Biochemist: The target is a bacterial thioredoxin domain-containing protein: MRKLFYLLIATLVLVSCGNGAKKKTVENQAEEIQSNRIEVLYFHGAQRCITCRAIEANTVALLDSLYSKEKADGKIIYKVIDISKKENEAIANKYEVTWSSLFVNAWKDGKENVNNMTEFSFSNAKNAPDKFKEGIKSKIDELLKQL

The starting minibinder is: KRRRREIEAMFRKLLRMLRQEFPGDPIIPMMERFLARGDPSDRDMVEQMLSMVDSVETLLRRKAEERGMTRRIRRLLYGAWEMRDLLEEFRQ

Predicted starting complex, target first:
Amino acid sequence: MRKLFYLLIATLVLVSCGNGAKKKTVENQAEEIQSNRIEVLYFHGAQRCITCRAIEANTVALLDSLYSKEKADGKIIYKVIDISKKENEAIANKYEVTWSSLFVNAWKDGKENVNNMTEFSFSNAKNAPDKFKEGIKSKIDELLKQL
Amino acid sequence: KRRRREIEAMFRKLLRMLRQEFPGDPIIPMMERFLARGDPSDRDMVEQMLSMVDSVETLLRRKAEERGMTRRIRRLLYGAWEMRDLLEEFRQ
């Protein structure tokens, strides 16, 4: 019985052939985990300007202090993306990113609500970090209510 | 040393994007002539690059007034802001 449960990945082909309810449950769990979430995307180049570093540091501080549960649950996903690396070309092109940028996006029912916070971040992250954190928090909380 | 080469690479990146969007603008040959110069001191490099970045932002604001804040203009503004921040840090 325990080997049958742990080997279900290897034997799922056999069980999947015979059991549609089990397949449906797995699909619902995967869809729920992947479809409704907030993505905080920080893009940077090889060069890390002082404001660029402040954006990253203050975003991490905010997420760790107020959203640790949402990060652990997968409701908020934070990604740091170096746009000078070839493997990140596709995601940078998707959001038309060429310079350091911050996005606070929501995925709901397979649709993405894109919010480019780059100008706000450059204006506030270095010289007004509390204002920066409050603005990013306000956007996250707005989007969380809409999930 | 290493920081200076990085600043120059970012300045060349900004110039490439500007040339693509506004090839006829006087800022293009101005930036090109600056890059073709010899080896200016760090102070001279920073002050001249800051002056050109200010001119770039002025150009971009004027273009935004004429045609609206397009995604291409906004992307160039991000480059100008990042470049200024790098230059101001290097001057310190």
């Amino acid at each position: 019985m325990r080997k049958l449960f742990y080997l279900l990945i290897a034997t799922l082909v056999l069980v999947s052939c015979g059991n549609g309810a089990k397949k449906k449950t797995v699909e619902n769990q995967a869809e729920e985990i992947q479809s409704n979430r907030i993505e905080v995307l920080y893009f940077h180049g090889a060069q890390r300007c002082i404001t660029c570093r402040a954006i990253e540091a203050n975003t991490v501080a905010l997420l760790d202090s107020l959203y640790s549960k949402e990060k652990a649950d997968g409701k908020i996903i934070y990604k740091v993306i170096d746009i000078s690396k070839k493997e990140n070309e596709a995601i940078a092109n998707k959001y038309e990113v060429t310079w350091s940028s911050l996005f606070v996006n929501a995925w709901k029912d397979g649709k993405e609500n894109v919010n480019n916070m780059t100008e706000f971040s450059f204006s506030n992250a270095k010289n007004a970090p509390d204002k920066f954190k409050e603005g990013i928090k306000s956007k996250i909380d707005e989007l969380l209510k809409q999930l | 040393k290493r920081r200076r080469r990085e600043i120059e690479a970012m300045f060349r990146k900004l110039l490439r994007m500007l040339r693509q969007e506004f090839p006829g603008d006087p800022i293009i040959p101005m930036m090109e002539r600056f890059l073709a110069r010899g080896d200016p001191s760090d102070r001279d490099m920073v002050e001249q690059m800051l002056s050109m970045v200010d001119s770039v932002e002025t150009l971009l604001r004027r273009k935004a007034e004429e045609r609206g804040m397009t995604r291409r203009i906004r992307r160039l503004l991000y480059g100008a802001w990042e470049m200024r921040d790098l230059l101001e840090e290097f001057r310190q």

Where do they meet?

Structural biologist: Binder helices 1 and 4 lie against target residues Gln47 to Arg53, the target loop around Trp99, and a target stretch from Asn116 to Lys126. All structures and outcomes here are computed predictions, untested by experiment.

Biochemist: Each round makes swaps in the binder's running best. Is binding lost with p.Asp85Tyr, in helix 4?

Structural biologist: Yes, predicted binding declines sharply. Binder Asp85 hydrogen-bonds to the backbone of target Ile50 and Thr51 and to the Thr51 side chain, and forms a salt bridge with target Lys126. Tyrosine merely rests against target Thr51 and Phe122, apparently a poor substitute for that polar network.

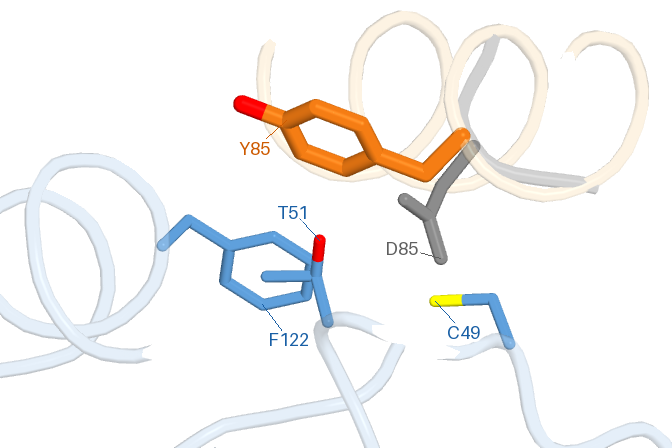
The p.Asp85Tyr swap, old side chain gray and new orange, with target Cys49, Thr51 and Phe122 in blue. In every panel, a dashed line is a polar contact in that particular model; the text goes by what most predictions agree on, which may be fewer bonds.

Biochemist: Would p.Met17Ser, in helix 1, leave binding unaffected?

Structural biologist: Yes, essentially unaffected in the prediction. Methionine lies against target Thr98 and Trp99, while serine only grazes Trp99, so that packing seems dispensable.

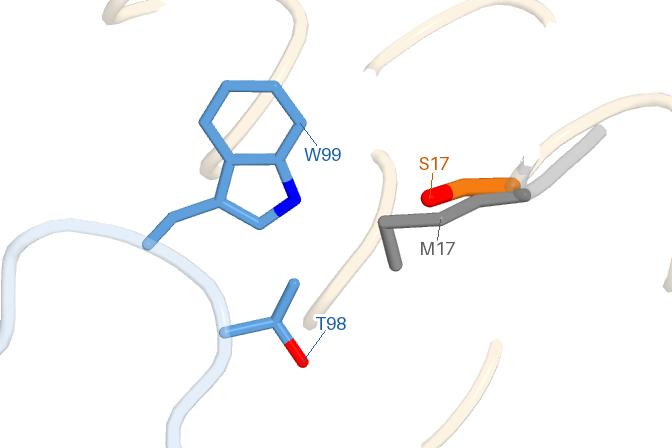
The p.Met17Ser swap beside target Thr98 and Trp99.

Biochemist: Do p.Arg3Asn, p.Tyr78His and p.Asp85Tyr together weaken or strengthen the grip?

Structural biologist: They greatly weaken the predicted grip. Beforehand, binder Arg3 sits near the like-charged target Arg53, and binder Tyr78 contacts target Trp99, Asn116 and Thr118. Afterwards the binder cannot be placed reliably. Losing binder Asp85 may be enough, given its effect alone.

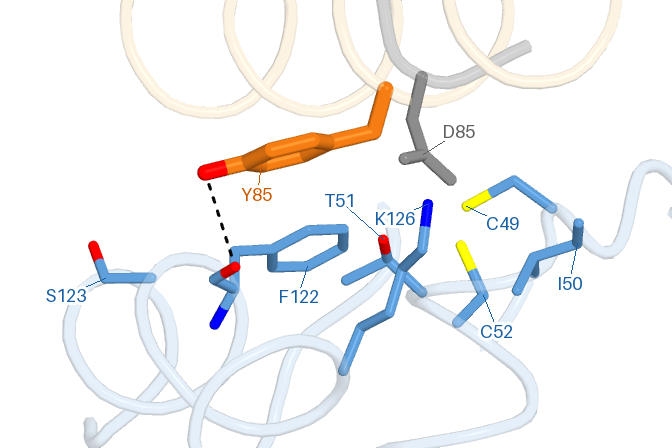
The p.Asp85Tyr swap with target Cys49 to Cys52, Phe122 and Lys126.

Biochemist: Classify p.Glu6Gln, in helix 1, as affinity-enhancing, affinity-reducing or neutral.

Structural biologist: Neutral, as modelled. Both side chains lean on target Gln47, suggesting the charge matters little. The starting design remains the running best.

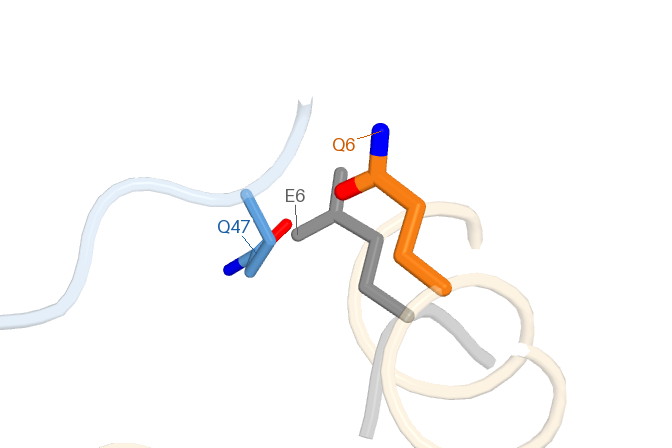
The p.Glu6Gln swap beside target Gln47.

Biochemist: Does the variant with p.Met10Val, p.Glu82Val and p.Leu86His retain less affinity than the running best?

Structural biologist: No, it is predicted to hold more, and all three swaps carry forward. In helix 1, binder Val10 keeps methionine's contacts with target Gln47 and Trp99. In helix 4, binder Val82 gives up glutamate's hydrogen bonds to target Ser100 and nestles among target Cys49, Trp99 and Phe122. Binder His86 adds target Arg48 to leucine's contacts, and binder Arg75 gains a backbone hydrogen bond with target Trp99. Removing a charge from nonpolar surroundings plausibly helps, but no swap can be credited alone.

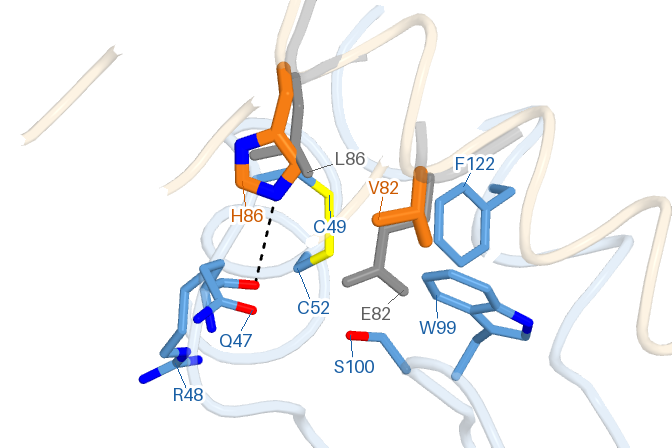
The p.Glu82Val and p.Leu86His swaps with target Gln47 to Cys49, Trp99, Ser100 and Phe122.

Biochemist: Is binding lost with p.Asp85Glu?

Structural biologist: Yes, computed binding falls steeply. Glutamate keeps the bonds to the side chains of target Thr51 and Lys126 but loses those to the backbone of target Ile50 and Thr51. That backbone begins a helix, where exposed amide groups welcome a carboxylate, and one extra carbon probably spoils the fit.

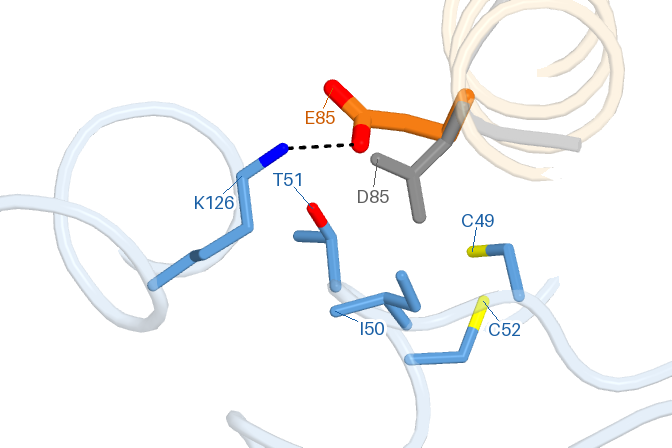
The p.Asp85Glu swap with target Ile50, Thr51 and Lys126.

Biochemist: Is it true that p.Glu89Met, in helix 4, would leave binding unaffected?

Structural biologist: No, binding is expected to drop. Methionine still touches target Ile50 but cannot replace glutamate's salt bridge to target Arg53, which may explain the loss.

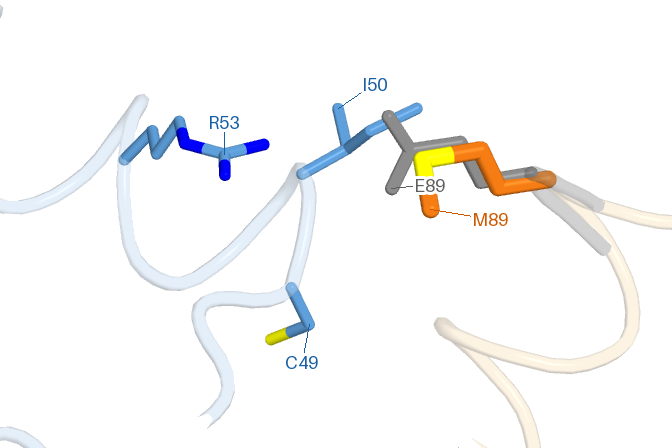
The p.Glu89Met swap with target Cys49, Ile50 and Arg53.

Biochemist: Do p.Met17Ala, p.Asp85Glu and p.His86Leu weaken or strengthen the grip?

Structural biologist: They weaken the modelled grip severely. Binder Ala17 makes no lasting contact, binder Leu86 loses target Arg48, and binder Glu85 misses the backbone of target Ile50. Binder Arg75 also trades its bond with target Trp99 for a salt bridge to target Glu96. The glutamate swap is the likeliest cause, being so costly alone.

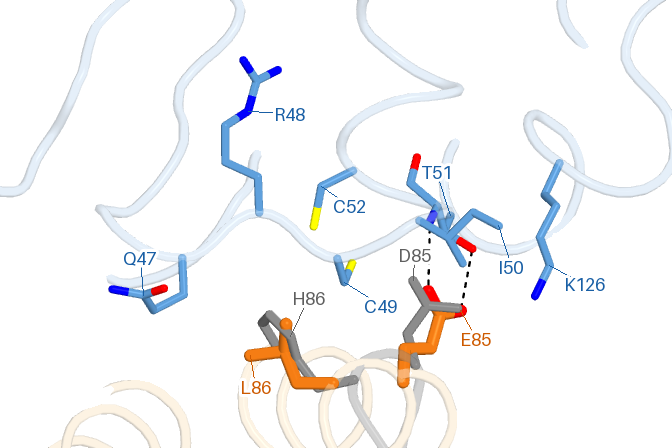
The p.Asp85Glu and p.His86Leu swaps with target Gln47 to Cys52 and Lys126.

Biochemist: How would you classify p.Trp81Phe, in helix 4?

Structural biologist: Affinity-reducing, by prediction. Both rings lie against target Glu119 and Phe122, and binder Arg61 even gains a salt bridge to that glutamate. The contacts don't explain the decline.

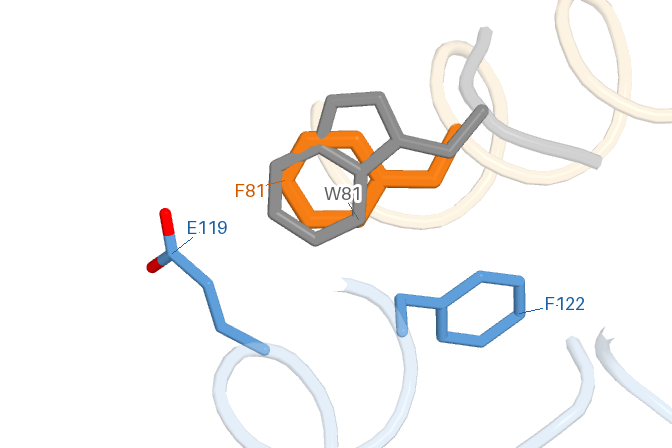
The p.Trp81Phe swap beside target Glu119 and Phe122.

Biochemist: Does p.Arg75Gln, also in helix 4, retain less affinity than the running best?

Structural biologist: No, its computed affinity is higher, and it becomes the running best. Arginine touches target Glu96 and makes a backbone hydrogen bond with target Trp99. Glutamine settles against target Val97, hydrogen-bonding to the backbone of target Thr98 and Trp99 and the side chains of target Thr98 and Ser101. Its amide both donates and accepts hydrogen bonds, which seems to suit this loop and outweigh some packing lost by binder Lys13 and Tyr78.

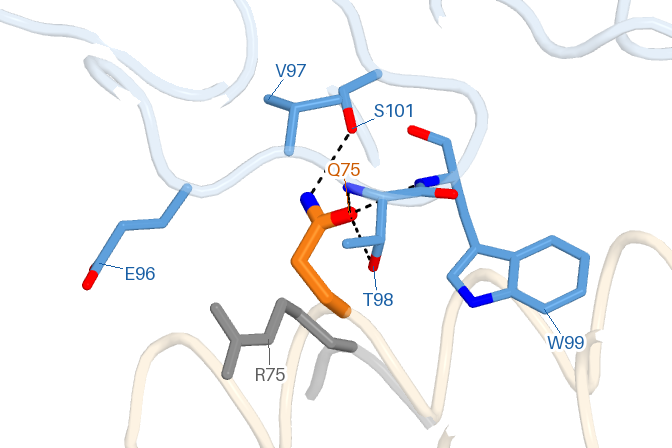
The p.Arg75Gln swap with target Glu96 to Trp99 and Ser101.

Biochemist: Is binding lost with p.Leu14Pro?

Structural biologist: Yes, predicted binding declines drastically. Leucine presses on target Trp99 from helix 1, whereas the proline variant has no dependable placement. Proline lacks the backbone hydrogen a helix needs, so it probably distorts this one.

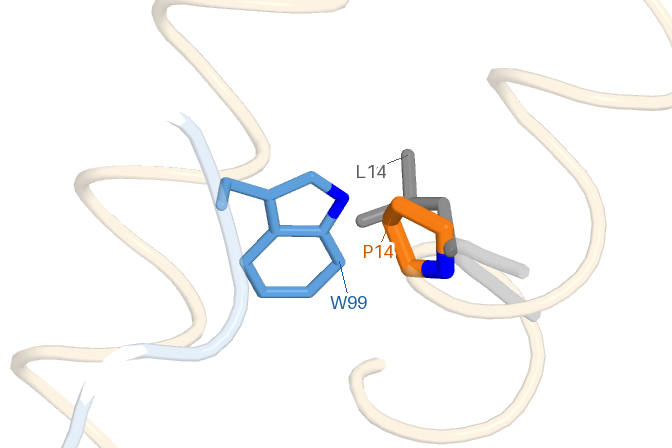
The p.Leu14Pro swap beside target Trp99.

Biochemist: Would p.Gly79Lys, in helix 4, leave binding unaffected?

Structural biologist: No, binding is predicted to drop a long way. Glycine only brushes target Trp99, and with lysine the binding arrangement becomes uncertain. There may be no room for a long, charged side chain beside that ring.

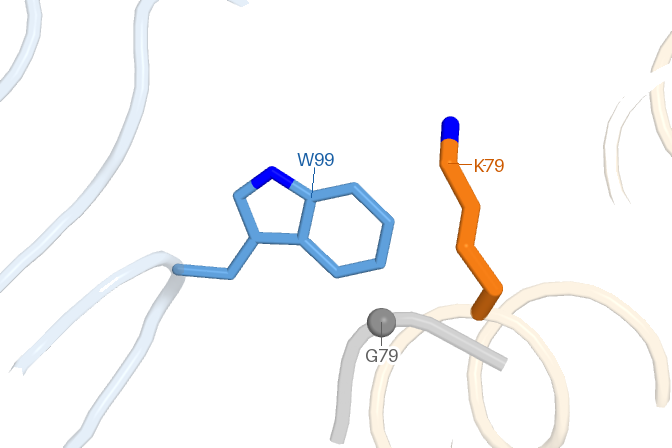
The p.Gly79Lys swap beside target Trp99.

Biochemist: Do p.Lys13Phe, p.Met17Tyr and p.His86Glu weaken or strengthen the grip?

Structural biologist: They weaken it in the prediction. Binder Phe13 still meets target Trp99 but loses lysine's hydrogen bond to the backbone of target Thr98, a residue binder Tyr17 touches as methionine does. Binder Glu86 bonds to the backbone of target Cys49 but abandons target Gln47 and Arg48. Either loss could matter, and this round cannot separate them.

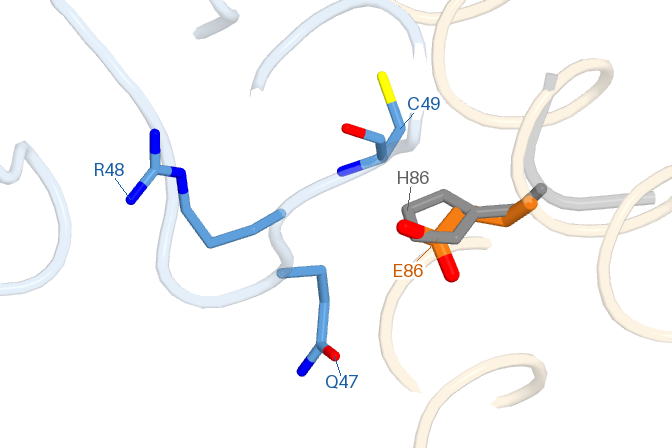
The p.His86Glu swap with target Gln47, Arg48 and Cys49.

Biochemist: Classify p.Met17Asp for me.

Structural biologist: Affinity-enhancing, as computed, and it carries forward. Methionine's contact with target Thr98 gives way to a hydrogen bond with target Trp99, presumably at the ring NH, though binder Gln75 loses its bond to the side chain of target Thr98. Since serine here is neutral, the gain probably reflects a well-placed acceptor more than a smaller side chain.

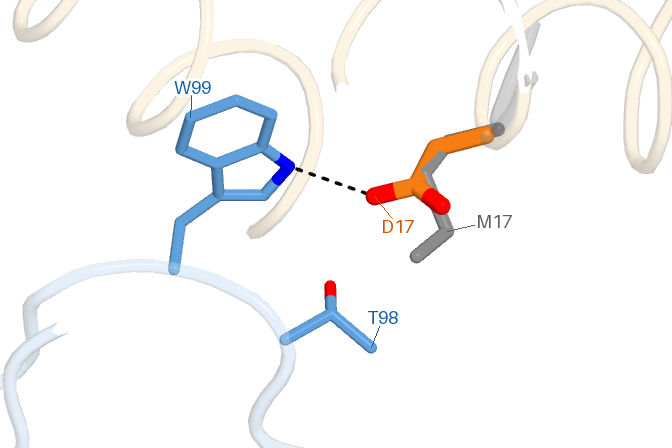
The p.Met17Asp swap beside target Thr98 and Trp99.

Biochemist: Does p.Glu6His retain less affinity than this running best?

Structural biologist: No, predicted affinity is about the same, and the swap isn't kept. Histidine adds a hydrogen bond to target Gln47, perhaps one no better than water offers.

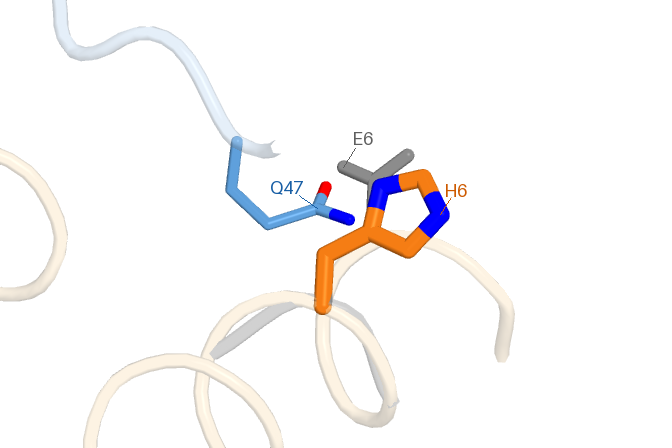
The p.Glu6His swap beside target Gln47.

Biochemist: Is binding lost with p.His86Ile?

Structural biologist: No, modelled binding is preserved, though histidine stays in the running best. Isoleucine keeps target Cys49 while losing target Gln47 and Arg48, and binder Asp85 loses its packing against target Thr51. Histidine's wider reach therefore looks optional.

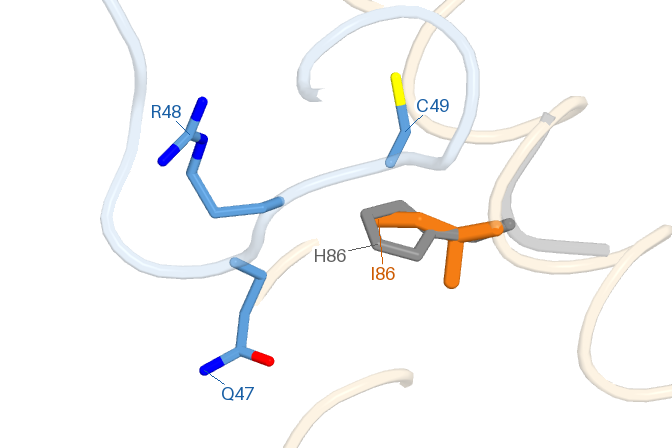
The p.His86Ile swap with target Gln47, Arg48 and Cys49.

Biochemist: Is it true that p.Glu89Gly would leave binding unaffected?

Structural biologist: Yes, essentially unaffected by prediction, so the running best stands. Glutamate rests on target Ile50, which glycine hardly reaches. The salt bridge to target Arg53 is already absent from this running best, which may be why glycine costs nothing here while methionine does harm in the earlier round.

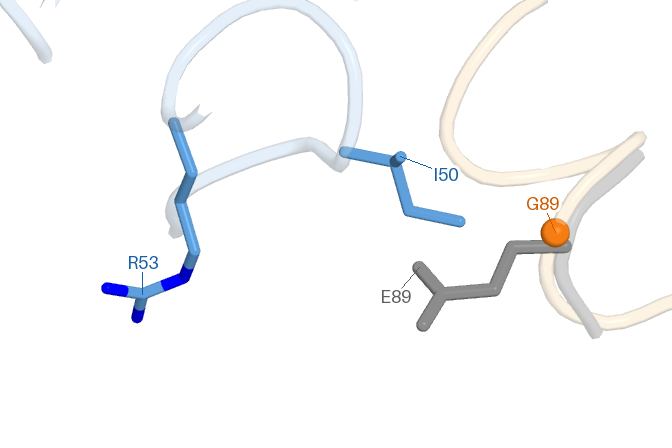
The p.Glu89Gly swap with target Ile50 and Arg53.

Biochemist: Which design is best overall?

Structural biologist: The one carrying p.Met10Val, p.Met17Asp, p.Arg75Gln, p.Glu82Val and p.Leu86His: KRRRREIEAVFRKLLRDLRQEFPGDPIIPMMERFLARGDPSDRDMVEQMLSMVDSVETLLRRKAEERGMTRRIRQLLYGAWVMRDHLEEFRQ

It is predicted to bind far better than the start, with a confidently modelled interface.

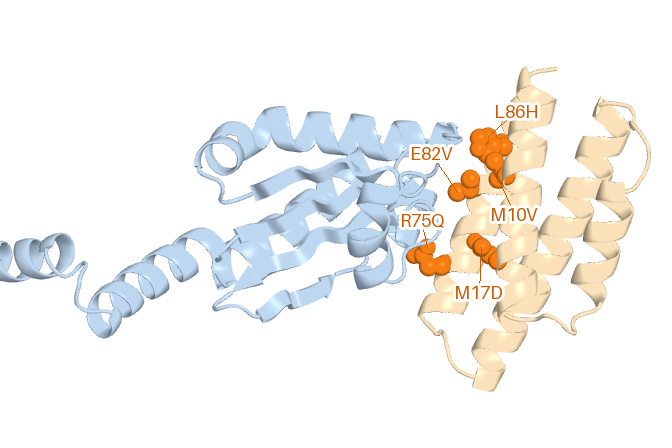
The whole final complex, target pale blue and binder pale orange, with side chains that differ from the start as orange spheres.

Biochemist: So what does this target want from a binder?

Structural biologist: The predictions favor aspartate at binder position 85, short enough to fit the backbone of target Ile50 and Thr51 while pairing with target Lys126. Around target Trp99, they favor hydrogen-bonding partners, binder Gln75 and Asp17, alongside the nonpolar binder Leu14, Val10 and Val82, although the valines are supported only as part of a combined swap. Against target Glu119 and Phe122, they prefer tryptophan to phenylalanine at binder position 81.

Binder position 6 looks tolerant, 86 takes histidine or isoleucine, and 89 gives mixed results. The predictions argue against glutamate or tyrosine at binder position 85, proline at 14, and a bulky residue such as lysine at 79, where helix 4 passes target Trp99.